Substitutions in an antibody Fv against a DUF937 protein

The target is a DUF937 domain-containing protein from Hyphomicrobiales.

Target sequence: MGLLDGIIGGAIGVEIATLINGYIEKRGGLQNVVADFEKGGYGDKVKSWIGTGPNMPITAEQVQQTLGSDRMKELGNKFGIPMDKVAAQLAEYLPKAIDKVTPEGKLPTDKS

Starting Fv, with heavy (H:) and light (L:) chains each numbered sequentially: VH: DVQLQESGPSLVKPSQTLSLTCSVTGDSVTSSAWSWIRKFPGNRLEYMGFVFPTGSAYYNPSLKSRISITRDTSKNQYYLDLNSVTTEDTATYYCANSANFYWGQGTLVTVSA VL: DIVLTQSPATLSVTPGNSVSLSCRASQSISDSLHWYQQKSHESPRLLIKYASERASGIPSRFSGSGSGTDFTLSINSVETEDFGMYFCQQNSSYLQTFGGGTKLEIK

Predicted structure:
Amino acid sequence: MGLLDGIIGGAIGVEIATLINGYIEKRGGLQNVVADFEKGGYGDKVKSWIGTGPNMPITAEQVQQTLGSDRMKELGNKFGIPMDKVAAQLAEYLPKAIDKVTPEGKLPTDKS
Amino acid sequence: DVQLQESGPSLVKPSQTLSLTCSVTGDSVTSSAWSWIRKFPGNRLEYMGFVFPTGSAYYNPSLKSRISITRDTSKNQYYLDLNSVTTEDTATYYCANSANFYWGQGTLVTVSA
Amino acid sequence: DIVLTQSPATLSVTPGNSVSLSCRASQSISDSLHWYQQKSHESPRLLIKYASERASGIPSRFSGSGSGTDFTLSINSVETEDFGMYFCQQNSSYLQTFGGGTKLEIK
């Protein structure tokens, strides 16, 4: 049973999970992803996604600012996700994915 | 460096299934998206579809009733099956990697009685 | 489907002269337009990615420009090894599409 199927749906769920997993893997783990958003000025947002309360929203523009155009193109192209969808899809689903993989309200043990 | 090599029959009869293998070296079939593209006589290129790193596939809607793209991660290969072929499926078939824009050498498949 | 229309279909040029090849998309694709060269009996070779980014190892006489719907591949001082087919390709949607190609041939 897919962890995101009830939230995102079949083919879209595979697409988004691929993009998010690829981003986390390319960054060397969830801790580095969190650091990216903290450096971008969005630490309160990412803390809300990890925490047990409501997730703060993030915009496609804020995601693009955090990741940069080159990384978004690389991820999209590598994982078969259309360029027009990368920032918007991350903005919509990254909070949900991080929340889902941090159910105890904290980062998992640091592992690669 | 990533290398892609197509293999399979060069001649297929109408109504049969065209089956091709792409052998990948230098990268894993689970690390990126892997595509099939064909070039018809007359230089028209058609994107056929791709397999996601997760093993799911996207198919060109014009082929969706006839196409299957699958993979075997233990052999580091991915496959094209195209059912119910006609002479209009005669083309050079390429496997390709989207992430680095690499293409295999291509294999000509002729569909003829 | 996003249709890519390449023009001209054939372009004859004397080596040393410069040329421009056109690719027009049926809807905006931002900068998700890539250019390939294909010589006889070879696989396609990436020249330009994302409208203007030259691929690794591609000579500086190749350049790309454009955004949205209108894209141009420029070849300054064409050399004899440049003759062959040129295709544009878009990946702004899951259904990728190709232009019909421009044949660059010796005049």

All structures and effects described here come from a structure prediction model and its assessment of the interface, not from measurement.

1. What does H:S98L, a leucine in place of a serine in CDR-H3, do to the starting design? The new design ranks far worse. H:Ser98 only grazes target Asn77, and with leucine there the model cannot place the antibody reliably. So faint a contact does not explain so large a drop, though a branched, purely hydrophobic side chain may suit this part of the loop poorly. The substitution is dropped.

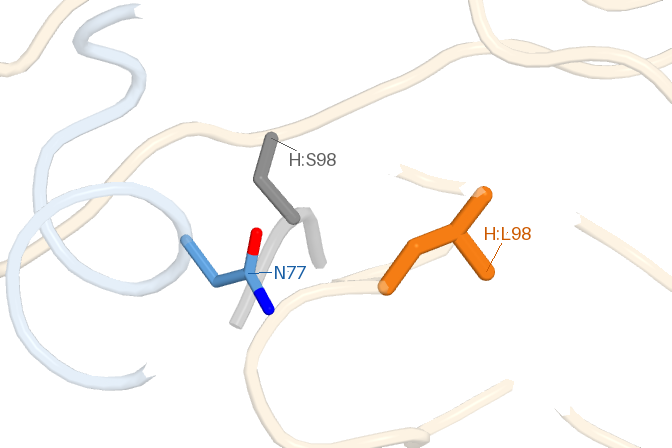
H:S98L beside target Asn77, with the old side chain in gray, the new one in orange and the target in blue. These views use one predicted model apiece and draw its polar contacts as dashes; the text follows the consensus of the predictions, so the two can differ.

2. How does the design fare with L:Y50A, which trims a CDR-L2 tyrosine to alanine? It is predicted to bind more weakly than the starting design. The ring of L:Tyr50 lies against target Lys73, whereas the alanine design has no dependable pose. An aromatic ring offers a broad surface for the long side chain of a lysine, and a methyl group probably cannot replace it. The tyrosine stays.

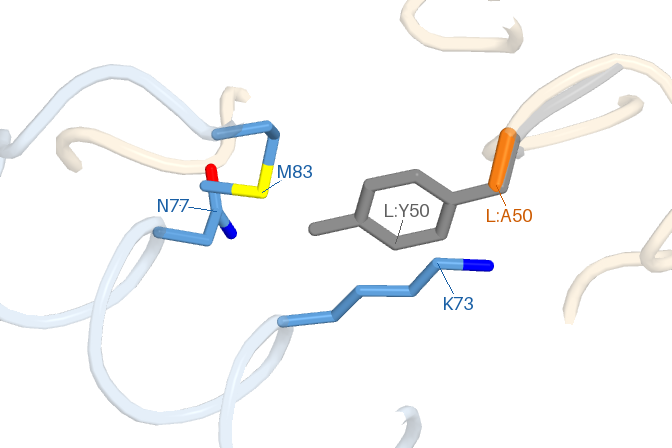
L:Y50A laid onto the earlier design's pose, with target Lys73, Asn77 and Met83.

3. What happens when L:E53Q removes a negative charge from CDR-L2 and L:S92D adds one to CDR-L3? By the model, this design is less likely to bind than the starting one. L:Glu53 forms a salt bridge with target Lys73 while sitting near the like charge of Asp70, and L:Ser92 lightly brushes target Pro82 and Asp84. The new pose is too uncertain to read. Glutamine would relieve the repulsion but give up the salt bridge, and aspartate might be repelled by target Asp84. Either could be responsible, and neither is kept.

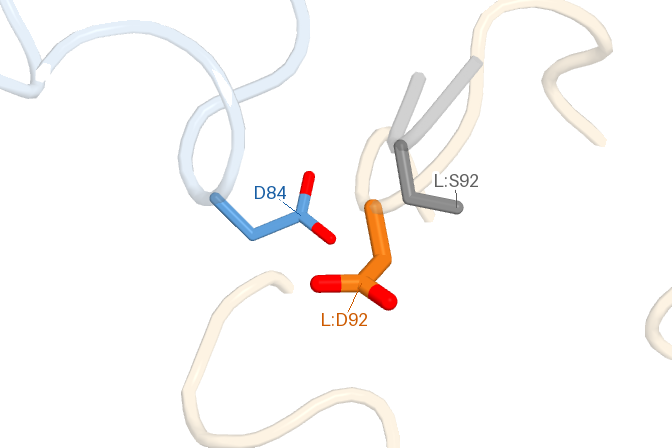
L:S92D with target Asp84.

4. How does the model judge H:P53L in CDR-H2 combined with L:S30G in CDR-L1? The pair ranks far worse than the starting design. H:Pro53 rests against target Thr18 and Phe79, while L:Ser30 has no consistent partner, and after the substitutions the model finds no convincing arrangement of the complex. Replacing a proline and introducing a glycine both tend to loosen a loop, so the cost may lie in loop shape as well as lost packing. Their effects cannot be separated, and both are discarded.

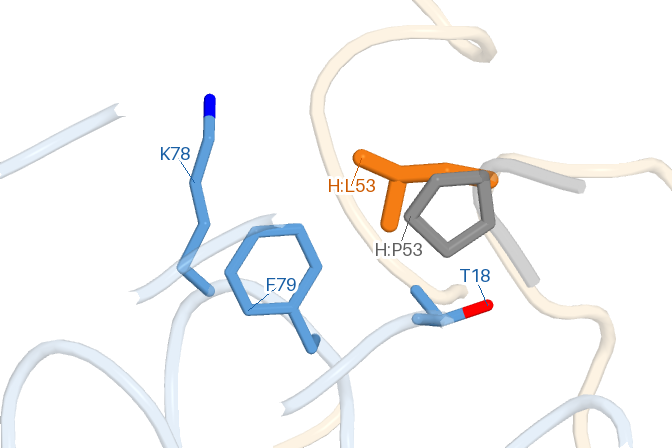
H:P53L with target Thr18, Lys78 and Phe79.

5. Does it matter if L:D31E lengthens an acidic CDR-L1 side chain by one carbon? It does, and the design is predicted to bind more tightly than the starting one. L:Asp31 makes a salt bridge with target Lys73, yet L:Glu31 holds no lasting contact with the target despite carrying the same charge. The contacts therefore leave the gain unexplained. This becomes the best design so far, and L:D31E is carried forward.

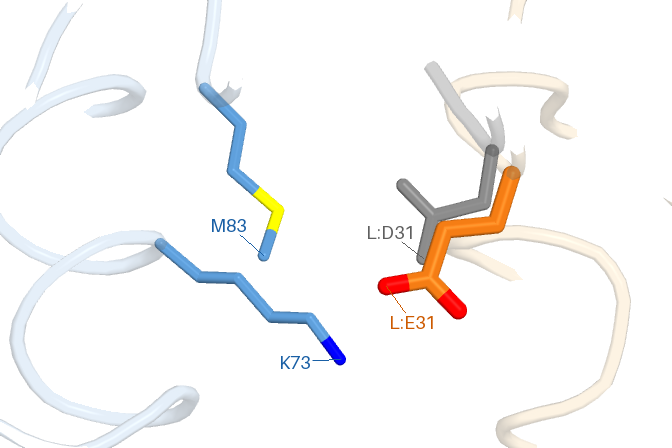
L:D31E with target Lys73 and Met83.

6. What follows from making H:S98H in CDR-H3 together with L:N91L in CDR-L3? The result ranks better than the best design so far. In that design H:Ser98 hydrogen-bonds to the backbone of target Asn77, whereas H:His98 lies against Gly80. L:Asn91 skims target Asn77 and Pro82, and L:Leu91 touches Pro82 and Met83 just as lightly. The pose also shifts: H:Phe52 meets target Gly80, H:Thr54 meets Thr18, and L:Ser32 gains a hydrogen bond to Asp84. In exchange, packing is lost between H:Ala33 and target Phe79, H:Pro53 and Thr18, and H:Phe101 and Asn77. Glycine leaves its backbone exposed, which may suit a flat histidine ring, but the gain cannot be assigned to either substitution alone. Both are carried forward.

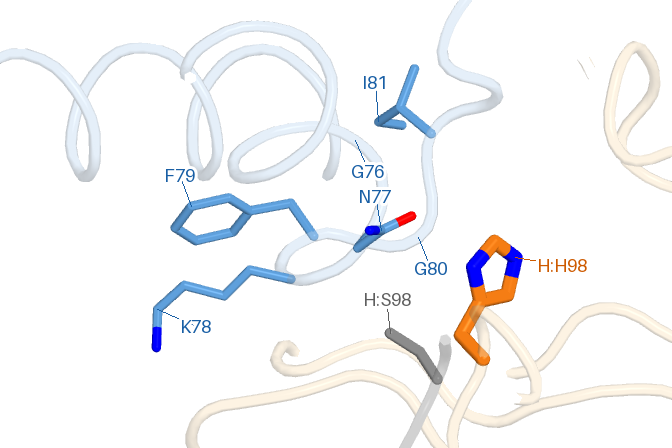
H:S98H with the target stretch from Gly76 to Ile81.

7. What is the effect of H:F101I, which swaps an aromatic ring in CDR-H3 for a branched aliphatic side chain? The design ranks about level with the best so far. In the current pose H:Phe101 makes only glancing contact with target Asn77, and H:Ile101 has no regular partner. Elsewhere, a backbone hydrogen bond appears between L:Ser92 and target Lys85. The ring seems to add little to this interface, but isoleucine offers no advantage and is not adopted.

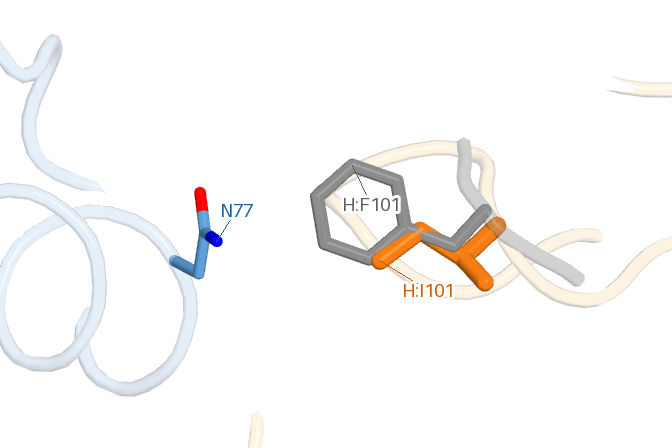
H:F101I with target Asn77.

8. How does the design respond to H:S56R, which puts a long, positive side chain in CDR-H2? By the model, it is more likely to bind than the best design so far. H:Ser56 hydrogen-bonds to target Glu15, while H:Arg56 forms a salt bridge with that glutamate and also hydrogen-bonds to the backbone of target Ala11. H:Ser32 gains a hydrogen bond to target Lys78, and H:Thr54 loses its packing against Thr18. Arginine probably helps because it both complements the acid and reaches the neighboring loop. The substitution is kept.

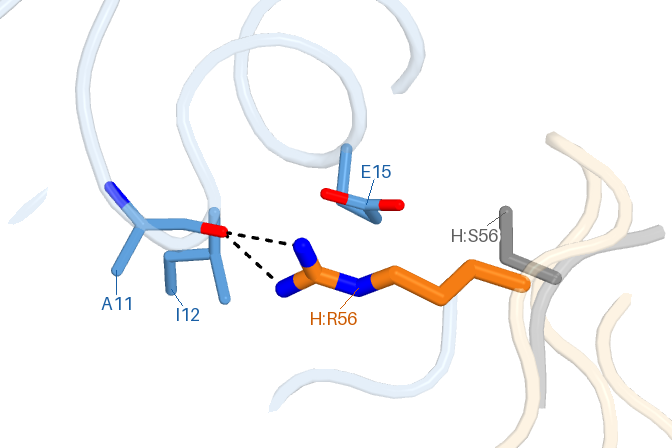
H:S56R with target Ala11, Ile12 and Glu15.

9. What comes of removing a hydroxyl group from CDR-L3 with L:S93A? Predicted binding is essentially unchanged from the best design so far. Serine and alanine alike just brush target Pro82, which suggests that the hydroxyl does little at the interface. The design keeps L:Ser93.

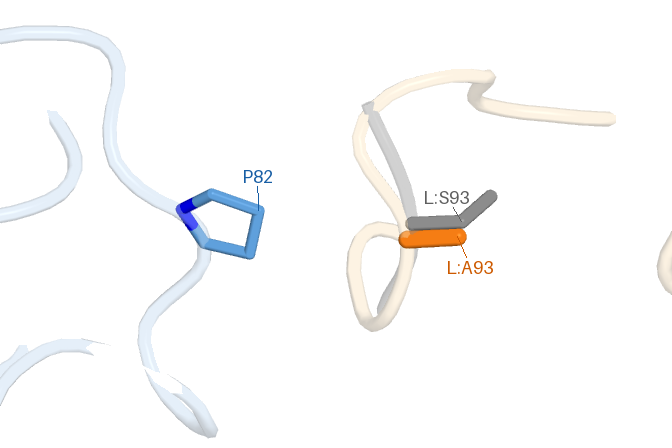
L:S93A with target Pro82.

10. Where does a design land with H:F52Y in CDR-H2 and L:S32W in CDR-L1? It ranks far worse than the best so far. H:Phe52 sits against target Glu15 and Gly80, but H:Tyr52 retains only Glu15. L:Trp32 trades the serine's hydrogen bond to target Asp84 for packing against Lys73, Met83 and Asp84. H:Arg56 also loses its bond to the backbone of target Ala11. The added surface apparently fails to make up for the specific contacts lost, although each substitution's share is unknown. Neither is carried forward.

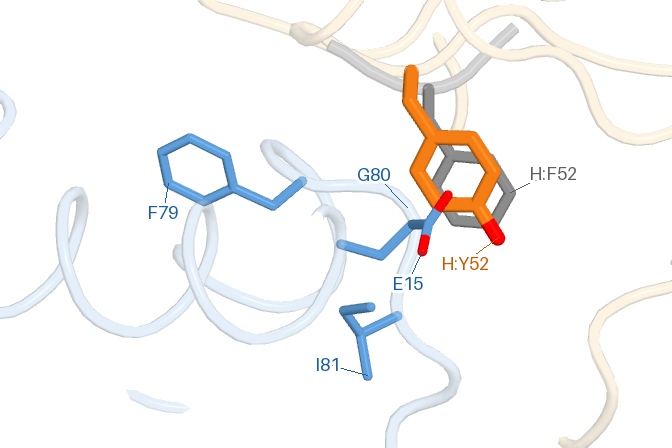
H:F52Y with target Glu15, Phe79, Gly80 and Ile81.

11. What does L:S92L, a hydrophobic replacement in CDR-L3, do on its own? The design is predicted to bind more weakly than the best so far. By this stage L:Ser92 hydrogen-bonds to target Asp84. Leucine can only lean against that aspartate, and the bond from L:Ser32 to the same residue disappears too. A carboxylate thus loses its hydroxyl partners and gains a nonpolar neighbor, a plausible cause of the decline. The serine remains.

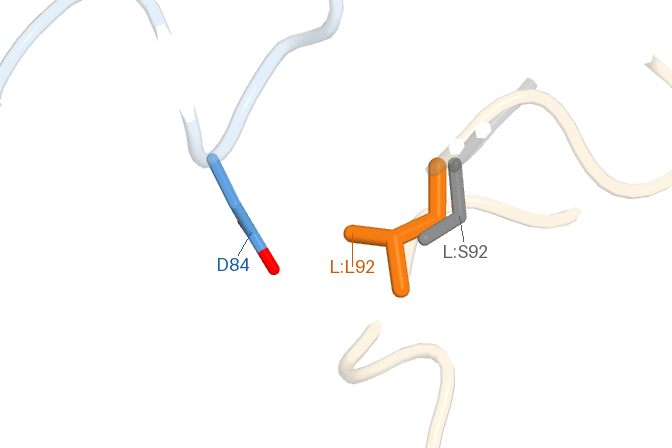
L:S92L with target Asp84.

12. How do H:D27E in CDR-H1 and L:S92R in CDR-L3 perform together? They rank worse than the best design so far. H:Asp27 scarcely reaches target Lys78, whereas the longer H:Glu27 forms a salt bridge with it. L:Arg92 replaces the serine's hydrogen bond to target Asp84 with packing and a salt bridge, and L:Ser32 again loses its bond to that aspartate. New charge pairs evidently do not guarantee a gain. Disturbing the serines may outweigh them, though a cost from H:D27E cannot be excluded. Both substitutions are set aside.

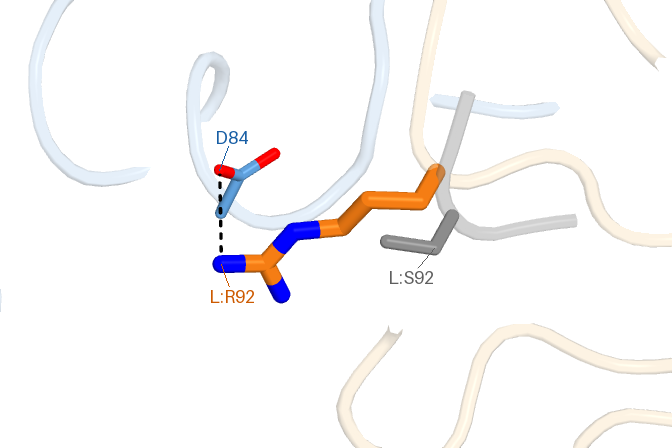
L:S92R with target Asp84.

13. What happens when L:S32F alone places an aromatic ring in CDR-L1? The model rates the design less likely to bind than the best so far. The hydrogen bond from L:Ser32 to target Asp84 gives way to packing against Lys73 and Met83, and neighboring L:Glu31 gains both packing and a salt bridge with target Lys73. As in the design with tryptophan here, extra contact accompanies a poorer result, suggesting that the small hydroxyl's bond is worth more. L:Ser32 is retained.

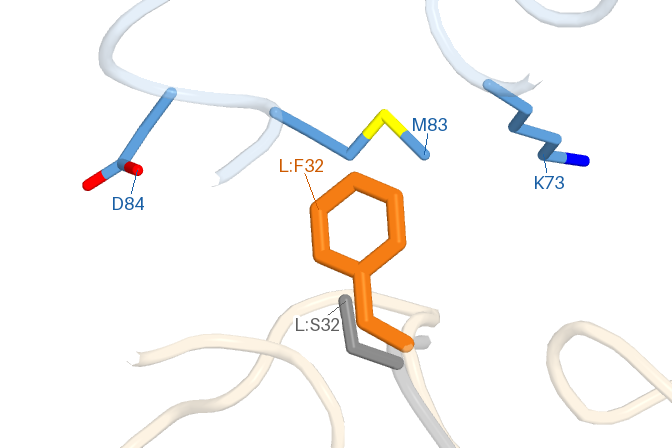
L:S32F with target Lys73, Met83 and Asp84.

14. What is the result of enlarging two heavy-chain side chains, with H:S31Y in CDR-H1 and H:F52W in CDR-H2? The design is predicted to bind far more weakly than the best so far. H:Tyr31 preserves the serine's backbone hydrogen bond with target Lys78. H:Trp52 keeps the phenylalanine's contacts with target Glu15 and Gly80, adds Ile12, and hydrogen-bonds to the backbone of Phe79 and Gly80. L:Tyr94 also comes to rest on target Ile12. These contacts do not account for the drop. Strain from the extra bulk at either position is one possibility, and neither substitution is kept.

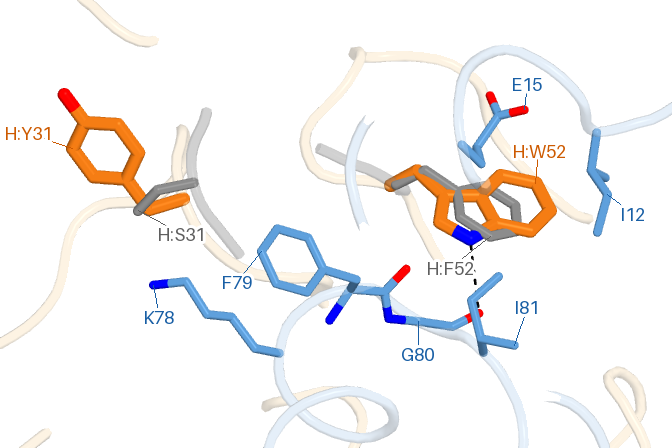
H:F52W and H:S31Y with target Ile12, Glu15 and Lys78 through Ile81.

15. How does the design fare when L:S92P introduces a proline into CDR-L3? It ranks far worse than the best so far. Where L:Ser92 hydrogen-bonds to target Asp84, proline makes only marginal contact with Pro82 and Asp84. L:Ser32 loses its bond to target Asp84 as well, and L:Tyr94 comes away from Lys85. Proline lacks a hydroxyl and restricts the backbone, so it may distort the loop, which would explain why it costs more than leucine. The substitution is dropped.

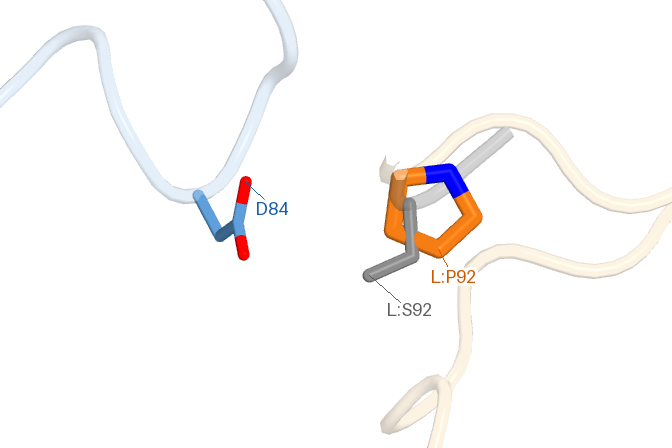
L:S92P with target Asp84.

The best design overall is design 8, which carries L:D31E, H:S98H, L:N91L and H:S56R. It ranks far better than the starting design, and the model is confident in its predicted interface.

Final sequence: VH: DVQLQESGPSLVKPSQTLSLTCSVTGDSVTSSAWSWIRKFPGNRLEYMGFVFPTGRAYYNPSLKSRISITRDTSKNQYYLDLNSVTTEDTATYYCANHANFYWGQGTLVTVSA VL: DIVLTQSPATLSVTPGNSVSLSCRASQSISESLHWYQQKSHESPRLLIKYASERASGIPSRFSGSGSGTDFTLSINSVETEDFGMYFCQQLSSYLQTFGGGTKLEIK

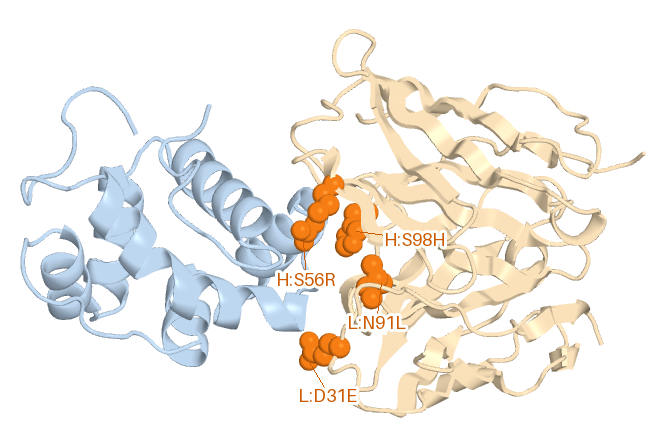
The whole final complex, with the target in pale blue, the binder in pale orange and the side chains that differ from the start as orange spheres.

The predictions favor a binder that lays rings against the target's Phe79 to Pro82 stretch and gives the surrounding charged residues well-placed polar partners. H:Phe50, H:Phe52 and H:His98 cover target Gly80, H:Pro53 meets Phe79, and L:Tyr94 lies along Ile81, Pro82 and Lys85. H:Ser31, H:Ser32 and H:Ala33 hold target Lys78 with hydrogen bonds, largely through the backbone. The evidence for H:His98 comes only in combination with L:Leu91.

At target Glu15, the model prefers the long, positive H:Arg56, supported by a hydrogen bond from H:Thr54. At target Asp84 it prefers the small hydroxyl side chains of L:Ser32 and L:Ser92, so two acidic residues on the same target can call for different partners. Target Lys73 is met by the aromatic L:Tyr50 and the acidic L:Glu53, and nearby L:Glu31 is favored over aspartate for reasons the contacts do not reveal.

The predictions argue against replacing L:Ser32 or L:Ser92 with bulky residues, putting proline in place of L:Ser92, trimming L:Tyr50, or using leucine at H:98. They also suggest caution about enlarging H:Phe52 or replacing H:Pro53 or L:Glu53, although those substitutions appear only in pairs. Across this interface, the model tends to favor preserving the existing hydrogen bonds over adding bulk for the sake of more contact.